# Supplementary Note: Sequential mutations at an antibody Fv interface with the FAD assembly factor SdhE

The target was SdhE from Hyphomicrobiales, a small helical protein that helps attach FAD to a subunit of succinate dehydrogenase. The site posed a mixed chemical problem. Aromatic and aliphatic side chains offered a greasy surface, but acidic, basic and amide groups were set closely around it. A binder therefore had to bury nonpolar area without stranding charge or burying like charges together.

The binder was an antibody Fv with a heavy chain (HC) and a light chain (LC), numbered sequentially along each chain. Structures and binding outcomes alike were computed here; none was measured.

Target sequence (SdhE): MINDIENIRKKILFRSWHRGTKEMDLILGEFANNNVSDMDLEDLNKFQEFLNLSDPDLYKWIMTEDDSFPKEFESLFKKIISQKIS

Starting binder sequence (Fv): VH: EVQLVESGAEVKKPGSSVKVSCMASGGTFNDLAISWVRQAPGQGLEWMGGISIEFGTINYAQKFQGRVTITADASTSTVYMELSSLRSEDTAVYYCARFQVVEVKKKYVQAIFVWGQGTTVTVSS VL: QSALTQPASLSGSPGQSITISCSGSSSDIRSYNFVSWYQQHPGKAPKLIIYDVSNRPSGVSDRLSGSKSGTTASLTISGLQAEDEADYYCSSLLGWFSLVFGGGTKLTVL

Predicted starting complex, target first:
């Protein structure tokens, strides 16, 4: 039987890989692949809220590194941008 | 562990269609994701498309868009691939293969872990 | 036309090590973070031997190892044996459920 946290992780993986451009799919998909296993439920819920942000805004903040992003997601944006560069 | 059993060899005329079946056993059908990969004689592997039952999505390779249709029947645990408007260059072995997303060493990874034995389709006049 | 380029053939002697390369074009370097390798003996279906660049599935010999540097992934087979004679394919993700394969390498053990 698949537990609730694993189902949440799989939904986050799916959503991260479906961002509407190849670049964003690969960047957010790779981030999710590498990080969701270590997230507790609070972190997973925060990531789900992050994935509700609009794709044009996520593209702007991540691809152009525009720092006008909502500050409640600052740690996520910093980690994603750091893993994108490396 | 999931096992994949494909339908038997087919001989077809140009312009016709072929429908290959892939029956899955040993797992939960709603968790299944199946890719179709073909291999022409003496050639390499070519991804055609796939279906994820869990997420309700179907993806096709651009080369086959408009000629390939992938469907599923939960009552028989079977996935189908239909290729239309057949040409001689469609002569190949057609594999169904299980694509999986698995957790290994605190990382999620995606690959094909299980292959069917292949279905030979010959297109000749 | 494949985004993944492999040598068409390689050969080696029993007991030697051999490395098969899988090089991408410059257009999508992130795809090379998701490389898998498949082994195919004549008349058989492919078999997964390496996934996520360097991981071996259960039951795959530790003589087979994978690595990556830049846009090049490598499969190394140490201590070559007769059963290693096969075709080898690399693959990578283009997206969710979207794959590309290299052209394949025929490995001959002499």
């Amino acid at each position: 039987m698949i537990n609730d946290i694993e189902n949440i992780r799989k939904k986050i993986l799916f959503r991260s890989w479906h961002r509407g451009t190849k670049e964003m799919d690969l960047i957010l998909g790779e981030f999710a692949n590498n990080n969701v296993s270590d997230m507790d439920l609070e972190d997973l819920n925060k990531f789900q809220e992050f994935l509700n942000l609009s794709d044009p805004d996520l593209y702007k903040w991540i691809m152009t590194e525009d720092d006008s992003f909502p500050k409640e997601f600052e740690s996520l944006f910093k980690k994603i941008i750091s893993q994108k560069i490396s | 562990e999931v096992q994949l059993v494909e339908s038997g060899a087919e001989v077809k005329k140009p312009g016709s269609s072929v429908k290959v079946s892939c029956m899955a056993s040993g797992g939960t059908f709603n968790d299944l994701a199946i890719s179709w990969v073909r291999q022409a004689p003496g050639q390499g592997l070519e991804w055609m498309g796939g279906i994820s039952i869990e997420f309700g999505t179907i993806n096709y390779a651009q080369k086959f868009q408009g000629r390939v249709t992938i469907t599923a029947d939960a009552s028989t645990s079977t996935v189908y691939m239909e290729l239309s408007s057949l040409r001689s260059e469609d002569t190949a072995v057609y594999y169904c293969a299980r694509f999986q997303v698995v957790e290994v060493k605190k990382k999620y990874v995606q690959a094909i872990f299980v292959w069917g034995q292949g279905t030979t389709v010959t297109v000749s006049s | 036309q494949s985004a993944l380029t492999q040598p068409a053939s390689l050969s080696g002697s029993p007991g030697q090590s051999i490395t098969i390369s899988c090089s991408g074009s410059s257009s999508d370097i992130r795809s090379y973070n998701f490389v898998s390798w498949y082994q195919q003996h004549p008349g058989k279906a492919p078999k997964l031997i390496i996934y996520d660049v360097s991981n071996r599935p259960s039951g795959v010999s530790d003589r087979l190892s994978g690595s990556k540097s830049g846009t090049t992934a490598s499969l190394t087979i140490s201590g070559l044996q007769a059963e290693d004679e096969a075709d080898y394919y690399c693959s990578s993700l283009l997206g969710w459920f979207s794959l590309v394969f290299g052209g394949g390498t025929k490995l001959t053990v002499l």

In the starting model, LC Trp96 covered target Leu13, Phe14, Trp17 and His18, and LC Phe34 lay against target Trp17 and Glu30. HC Tyr108 rested on target Leu13, Asn33, Val36 and Ser37 and hydrogen-bonded to Glu6. HC Glu103 hydrogen-bonded to target Ser37 but sat near Glu6, a like charge. This was the first working design.

## LC Phe34→Asp/LC Leu93→Ile

Once LC Phe34→Asp/LC Leu93→Ile was introduced, the binder became a weaker binder by prediction, and the working design stayed unchanged. LC Phe34 had rested on target Trp17 and Glu30, and LC Leu93 on Trp17; neither replacement kept a steady contact. Asp34 probably suited this place poorly, being acidic beside Glu30 and unable to replace an aromatic surface.

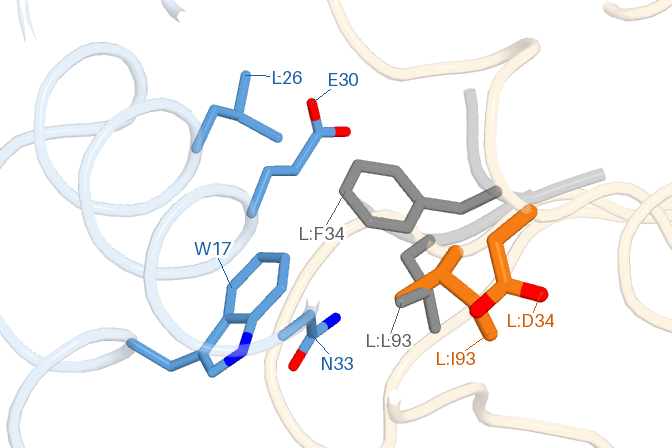
Close-up of LC Phe34→Asp and LC Leu93→Ile near target Trp17, Leu26, Glu30 and Asn33, with the old side chains gray, the new ones orange and the target blue. Here and below, any dashes link polar atoms that lie close in one sampled model; only those that persist from model to model count as bonds in the text.

## HC Lys106→Tyr/LC Gly95→Leu

For the HC Lys106→Tyr/LC Gly95→Leu mutant, the predicted strength of binding shrank greatly, and neither mutation was kept. HC Lys106 had only grazed target Asn34, Ser37 and Asp38, and LC Gly95 had just met Trp17. The mutant's complex was not modelled confidently, so its new contacts could not be read. Tyrosine gave up a positive charge near Asp38, which may have contributed, but the pair was not separated.

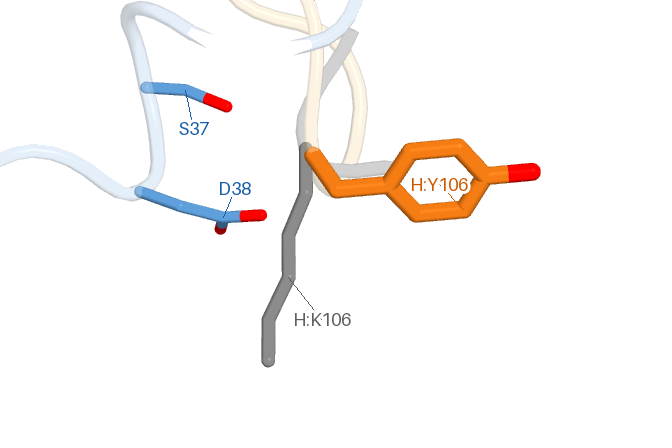
Close-up of HC Lys106→Tyr near target Ser37 and Asp38.

## HC Lys106→Arg/HC Tyr108→Arg

Relative to the working design, HC Lys106→Arg/HC Tyr108→Arg seemed to strongly disfavor complex formation in the model, and the working design stood. Lys106→Arg preserved the charge near target Asp38. Tyr108→Arg was the more drastic change, replacing the ring that lay over target Leu13, Asn33, Val36 and Ser37. Losing that aromatic surface is a plausible cause, although the model gave no dependable picture of the mutant interface.

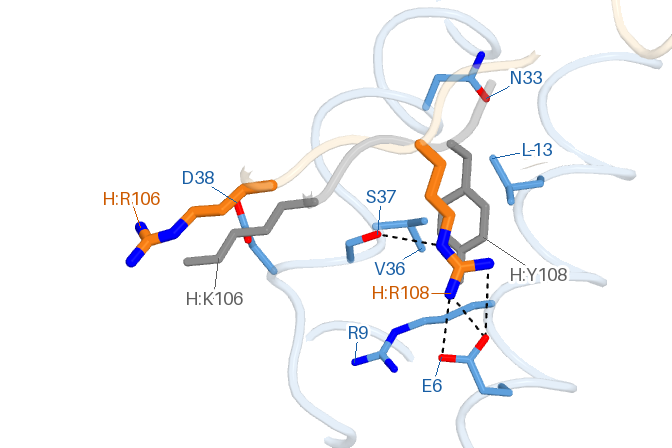
Close-up of HC Tyr108→Arg and HC Lys106→Arg near target Glu6, Arg9, Leu13, Asn33, Val36, Ser37 and Asp38.

## HC Glu54→Gln/HC Lys107→Leu

Seemingly, the predicted affinity of the HC Glu54→Gln/HC Lys107→Leu mutant was far lower than that of the working design, which was retained. HC Glu54 had made slight contact with target Lys10, while HC Lys107 had lain along Asn34. The first mutation removed a negative charge near a lysine, and the second put a nonpolar side chain beside an amide. Either could have hurt, but the mutant's placement was too uncertain to show which.

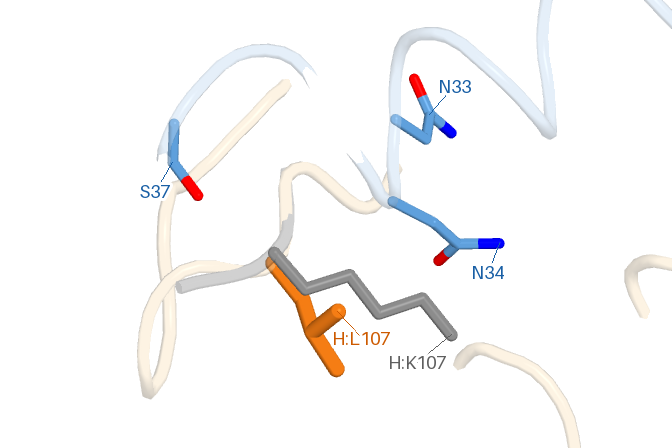
Close-up of HC Lys107→Leu near target Asn33, Asn34 and Ser37.

## HC Tyr108→Arg/LC Leu93→Phe

By the model's reckoning, the HC Tyr108→Arg/LC Leu93→Phe mutant was a much weaker binder than the working design, which carried on as before. Arginine again replaced HC Tyr108, with its hydrogen bond to target Glu6 and its broad nonpolar contact. LC Leu93→Phe enlarged the side chain facing target Trp17. No reliable mutant interface emerged, but loss of the tyrosine ring again offers a reasonable, unisolated explanation.

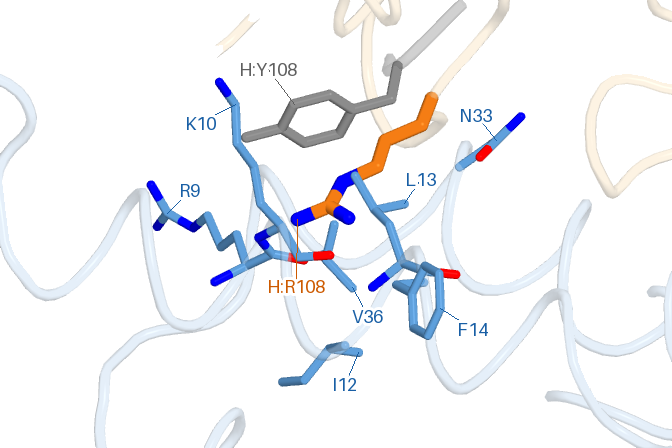
Close-up of HC Tyr108→Arg, laid onto the earlier design's pose, near target Arg9, Lys10, Ile12, Leu13, Phe14, Asn33 and Val36.

## HC Asp31→Phe/LC Asp28→Ile

Once HC Asp31→Phe/LC Asp28→Ile was introduced, the binder became a weaker binder in the prediction, and the mutations were set aside. HC residue 31 had no steady target contact before or after. LC Asp28 had formed a salt bridge with target Lys22, which uncharged isoleucine could not make; this is the likeliest cost visible in the contacts. LC Arg30 also lost its contacts with target Lys84.

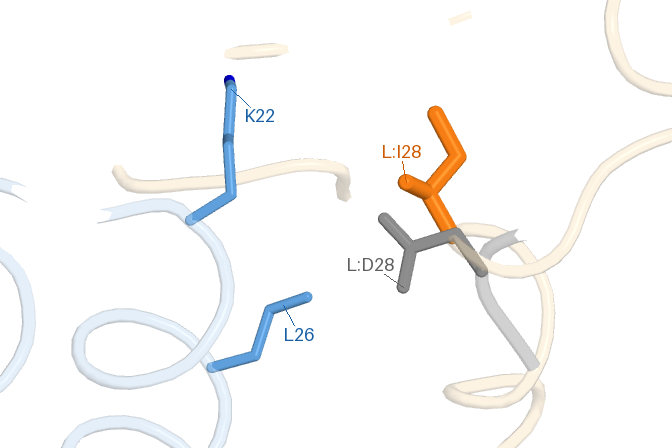
Close-up of LC Asp28→Ile near target Lys22 and Leu26.

## HC Ser52→Asp/LC Leu94→Val

For the HC Ser52→Asp/LC Leu94→Val mutant, the predicted strength of binding grew, and both mutations entered the working design. The contacts changed little. HC Asp52 gained a faint touch on target Phe14, where serine had none. LC Val94 kept a light contact with target Leu26 but no longer met Lys22. These small shifts do not explain the gain, nor do they show which mutation supplied it.

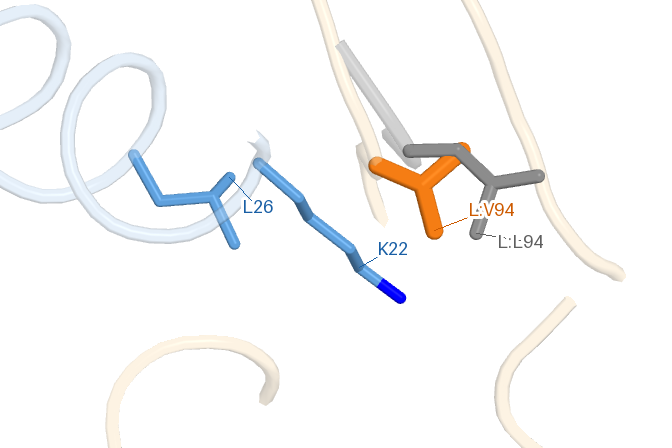
Close-up of LC Leu94→Val near target Lys22 and Leu26.

## LC Asn33→Phe/LC Trp96→Phe

Relative to the working design, LC Asn33→Phe/LC Trp96→Phe seemed to disfavor complex formation in the computed ranking, and the working design was unchanged. LC Phe96 still reached target Leu13, Phe14, Trp17 and His18, as tryptophan had, but with a smaller ring. LC Phe33 stayed against target Glu30 without asparagine's hydrogen bond. Loss of that polar link may have mattered, even though HC Lys106 and HC Lys107 gained backbone hydrogen bonds to target Ser37.

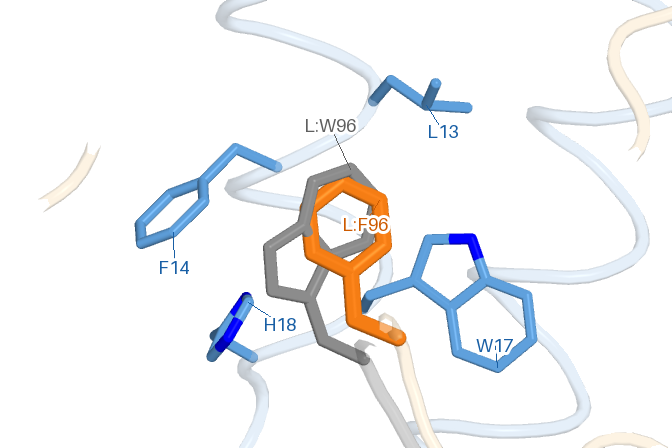
Close-up of LC Trp96→Phe near target Leu13, Phe14, Trp17 and His18.

## HC Thr57→Asp/HC Glu103→Leu

Seemingly, the predicted affinity of the HC Thr57→Asp/HC Glu103→Leu mutant was higher than that of the working design, and the pair was carried forward. HC Asp57 kept threonine's contact with target Phe14 and added a hydrogen bond to His18. HC Leu103 still lay against target Ser37 but gave up glutamate's hydrogen bond there. The new polar contact at His18 and the removal of an acid from the neighborhood of target Glu6 are both plausible contributors.

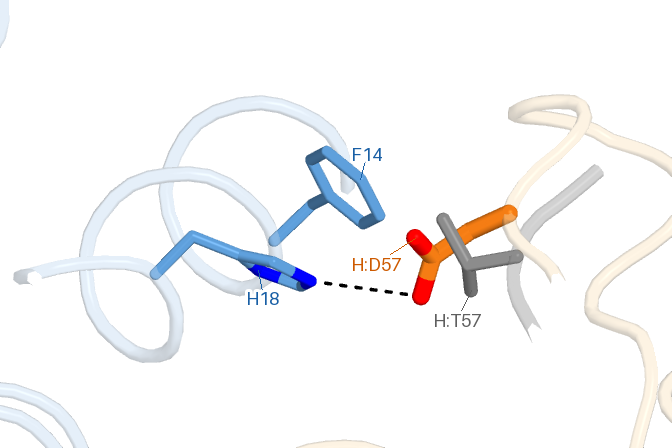
Close-up of HC Thr57→Asp near target Phe14 and His18.

## HC Lys107→Arg/LC Arg30→Thr

By the model's reckoning, the HC Lys107→Arg/LC Arg30→Thr mutant was a stronger binder than the working design, and it became the new one. HC Arg107 formed a salt bridge with target Glu30 and a hydrogen bond to Asn34. LC Arg30 had itself paired with Glu30 and covered Leu26, Ile27 and Lys84; LC Thr30 held no steady contact. LC Tyr32 now lay against target Leu26, Glu30 and Ile85. The heavy-chain arginine probably compensated for the charge lost from the light chain.

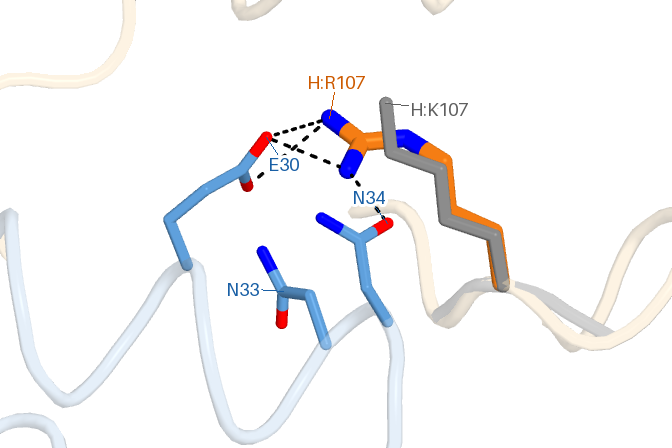
Close-up of HC Lys107→Arg near target Glu30, Asn33 and Asn34.

## HC Asp57→Phe/HC Leu103→Phe

Once HC Asp57→Phe/HC Leu103→Phe was introduced, the binder became a far weaker binder by prediction, and the working design was retained. HC Phe57 still covered target Phe14 and His18 but, being nonpolar, lost the hydrogen bond to His18. HC Phe103 kept its contact with target Ser37. The salt bridge between HC Arg107 and target Glu30 also disappeared. Lost polar pairing may explain the drop, though the two mutations were not tested apart.

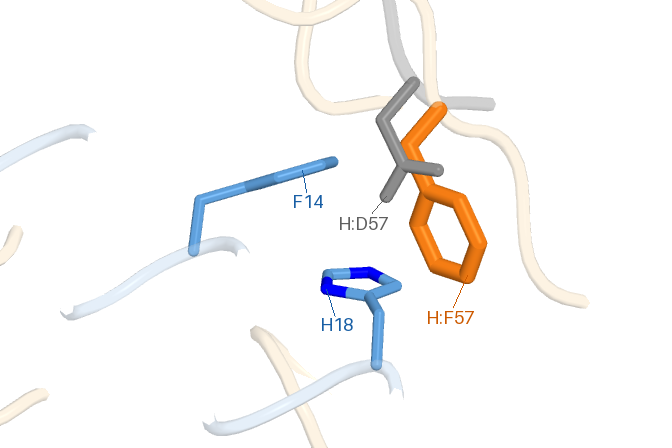
Close-up of HC Asp57→Phe near target Phe14 and His18.

## HC Val101→Ile/LC Tyr32→Asp

For the HC Val101→Ile/LC Tyr32→Asp mutant, the predicted strength of binding shrank greatly, and neither mutation was adopted. LC Tyr32 had lain on target Leu26, Glu30 and Ile85; aspartate only brushed Glu30. HC Ile101 lost valine's light touch on target Leu13. The whole modelled pose shifted, and the HC Arg107 salt bridge to Glu30 was lost. An acid placed beside acidic Glu30 is a likely problem.

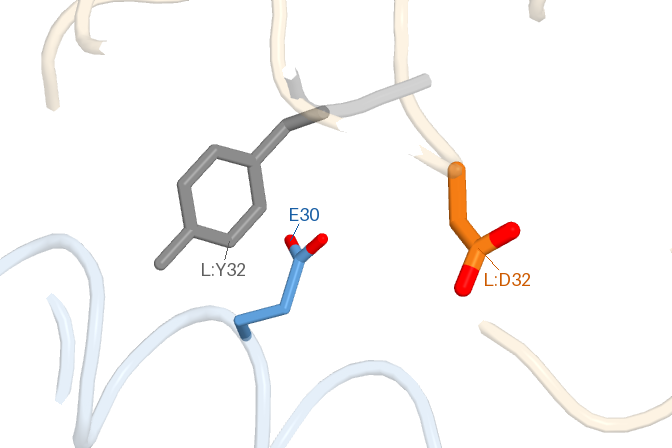
Close-up of LC Tyr32→Asp near target Glu30, with the old binder laid onto the new pose.

## HC Val101→Leu/HC Tyr108→Leu

Relative to the working design, HC Val101→Leu/HC Tyr108→Leu seemed to strongly disfavor complex formation in the model, so the working design stayed in place. HC Leu101 made firmer contact with target Leu13. HC Leu108 kept Leu13 and the backbone pairing with Asn33, but lost contact with Val36 and Ser37 and the hydrogen bond to Glu6. Leucine, lacking both a ring and a polar group, was probably an incomplete substitute for tyrosine.

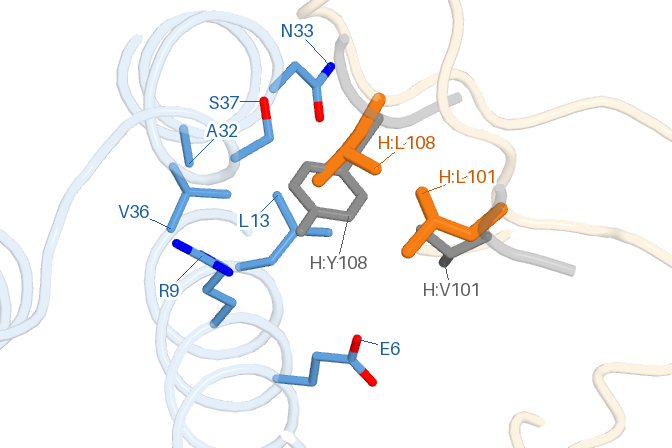
Close-up of HC Tyr108→Leu and HC Val101→Leu near target Glu6, Arg9, Leu13, Ala32, Asn33, Val36 and Ser37.

## LC Tyr32→Phe/LC Trp96→Tyr

Seemingly, the predicted affinity of the LC Tyr32→Phe/LC Trp96→Tyr mutant was far lower than that of the working design, which remained the reference. LC Phe32 lost steady contact with target Leu26, Glu30 and Ile85. LC Tyr96 still met Phe14, Trp17 and His18 but no longer covered Leu13. Tyrosine's smaller ring may have filled this nonpolar area less well than tryptophan, but this pair alone could not assign the loss.

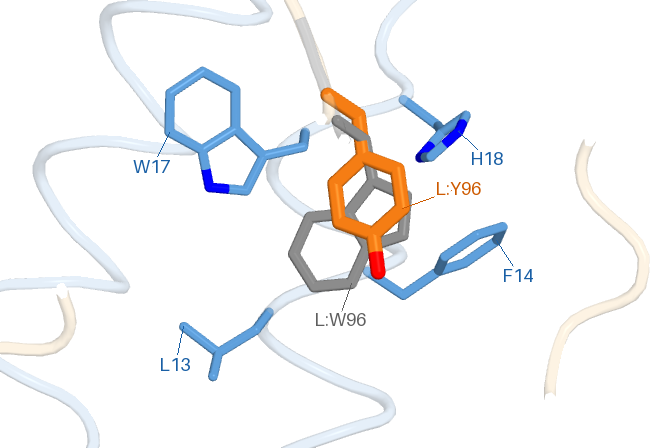
Close-up of LC Trp96→Tyr near target Leu13, Phe14, Trp17 and His18.

## LC Tyr32→Phe/LC Leu93→Ile

By the model's reckoning, the LC Tyr32→Phe/LC Leu93→Ile mutant was about as good a binder as the working design, which was not replaced. LC Phe32 again lost its steady target contacts, whereas LC Ile93 rested more firmly on target Trp17 than leucine had. That nonpolar contact may have offset the loss at position 32. The result also cast more suspicion on Trp96→Tyr in the preceding mutant, without proving it.

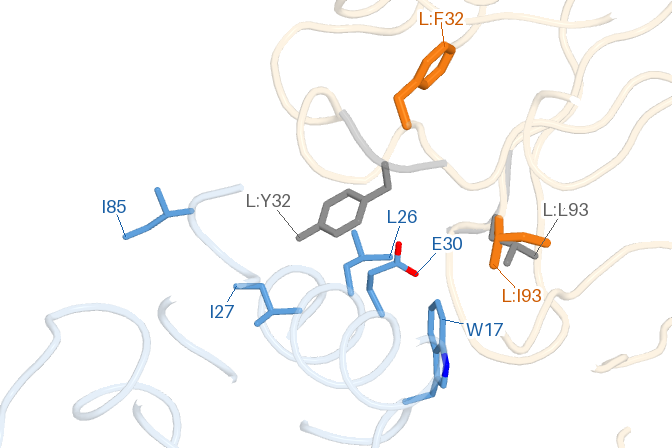
Close-up of LC Tyr32→Phe and LC Leu93→Ile near target Trp17, Leu26, Ile27, Glu30 and Ile85.

## The final design

The best design overall combined HC Ser52→Asp, Thr57→Asp, Glu103→Leu and Lys107→Arg with LC Arg30→Thr and Leu94→Val. It was predicted to bind far more strongly than the starting binder, with a confidently modelled interface.

Final binder sequence (Fv): VH: EVQLVESGAEVKKPGSSVKVSCMASGGTFNDLAISWVRQAPGQGLEWMGGIDIEFGDINYAQKFQGRVTITADASTSTVYMELSSLRSEDTAVYYCARFQVVLVKKRYVQAIFVWGQGTTVTVSS VL: QSALTQPASLSGSPGQSITISCSGSSSDITSYNFVSWYQQHPGKAPKLIIYDVSNRPSGVSDRLSGSKSGTTASLTISGLQAEDEADYYCSSLVGWFSLVFGGGTKLTVL

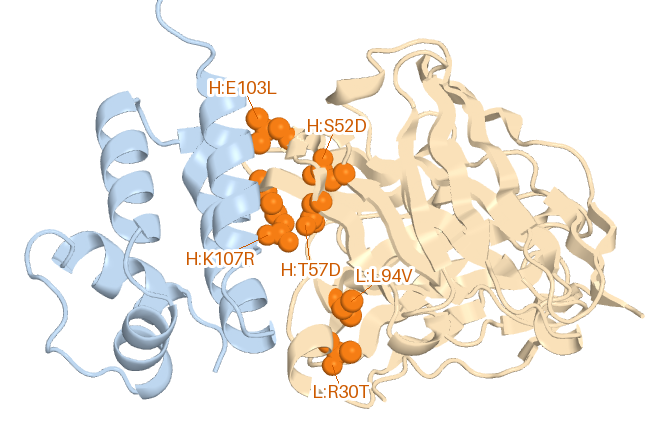
The whole final complex, with the target pale blue, the binder pale orange and the side chains that differ from the start shown as orange spheres.

## What this target wants from a binder

The predictions favored a large aromatic core with polar contacts around it. At LC 96, tryptophan best suited the surface formed by target Leu13, Phe14, Trp17 and His18; mutants with phenylalanine or tyrosine there ranked lower, always alongside a second mutation. At HC 108, tyrosine served both nonpolar Leu13 and Val36 and polar Glu6, and no mutant with arginine or leucine there matched it. An aromatic residue also looked preferable to aspartate at LC 34.

Around this core, the predictions favored matched polarity: arginine at HC 107 facing target Glu30 and Asn34, and aspartate at HC 57 beside His18. Lysine at HC 106, near Asp38, was best left alone, since even the charge-preserving arginine mutant failed to improve, though Tyr108 changed with it. Leucine at HC 103 was favored over the original glutamate, and the mutant with phenylalanine there fared poorly.

LC 32 tolerated phenylalanine in one pairing, but aspartate beside Glu30 appeared unwise. LC 93 accepted isoleucine in one setting, so its identity seemed less critical. The main things to avoid were acids facing Glu30, nonpolar replacements that abandon polar partners, and smaller side chains at the aromatic core. Because every mutant carried two mutations, these remain computed preferences rather than isolated effects.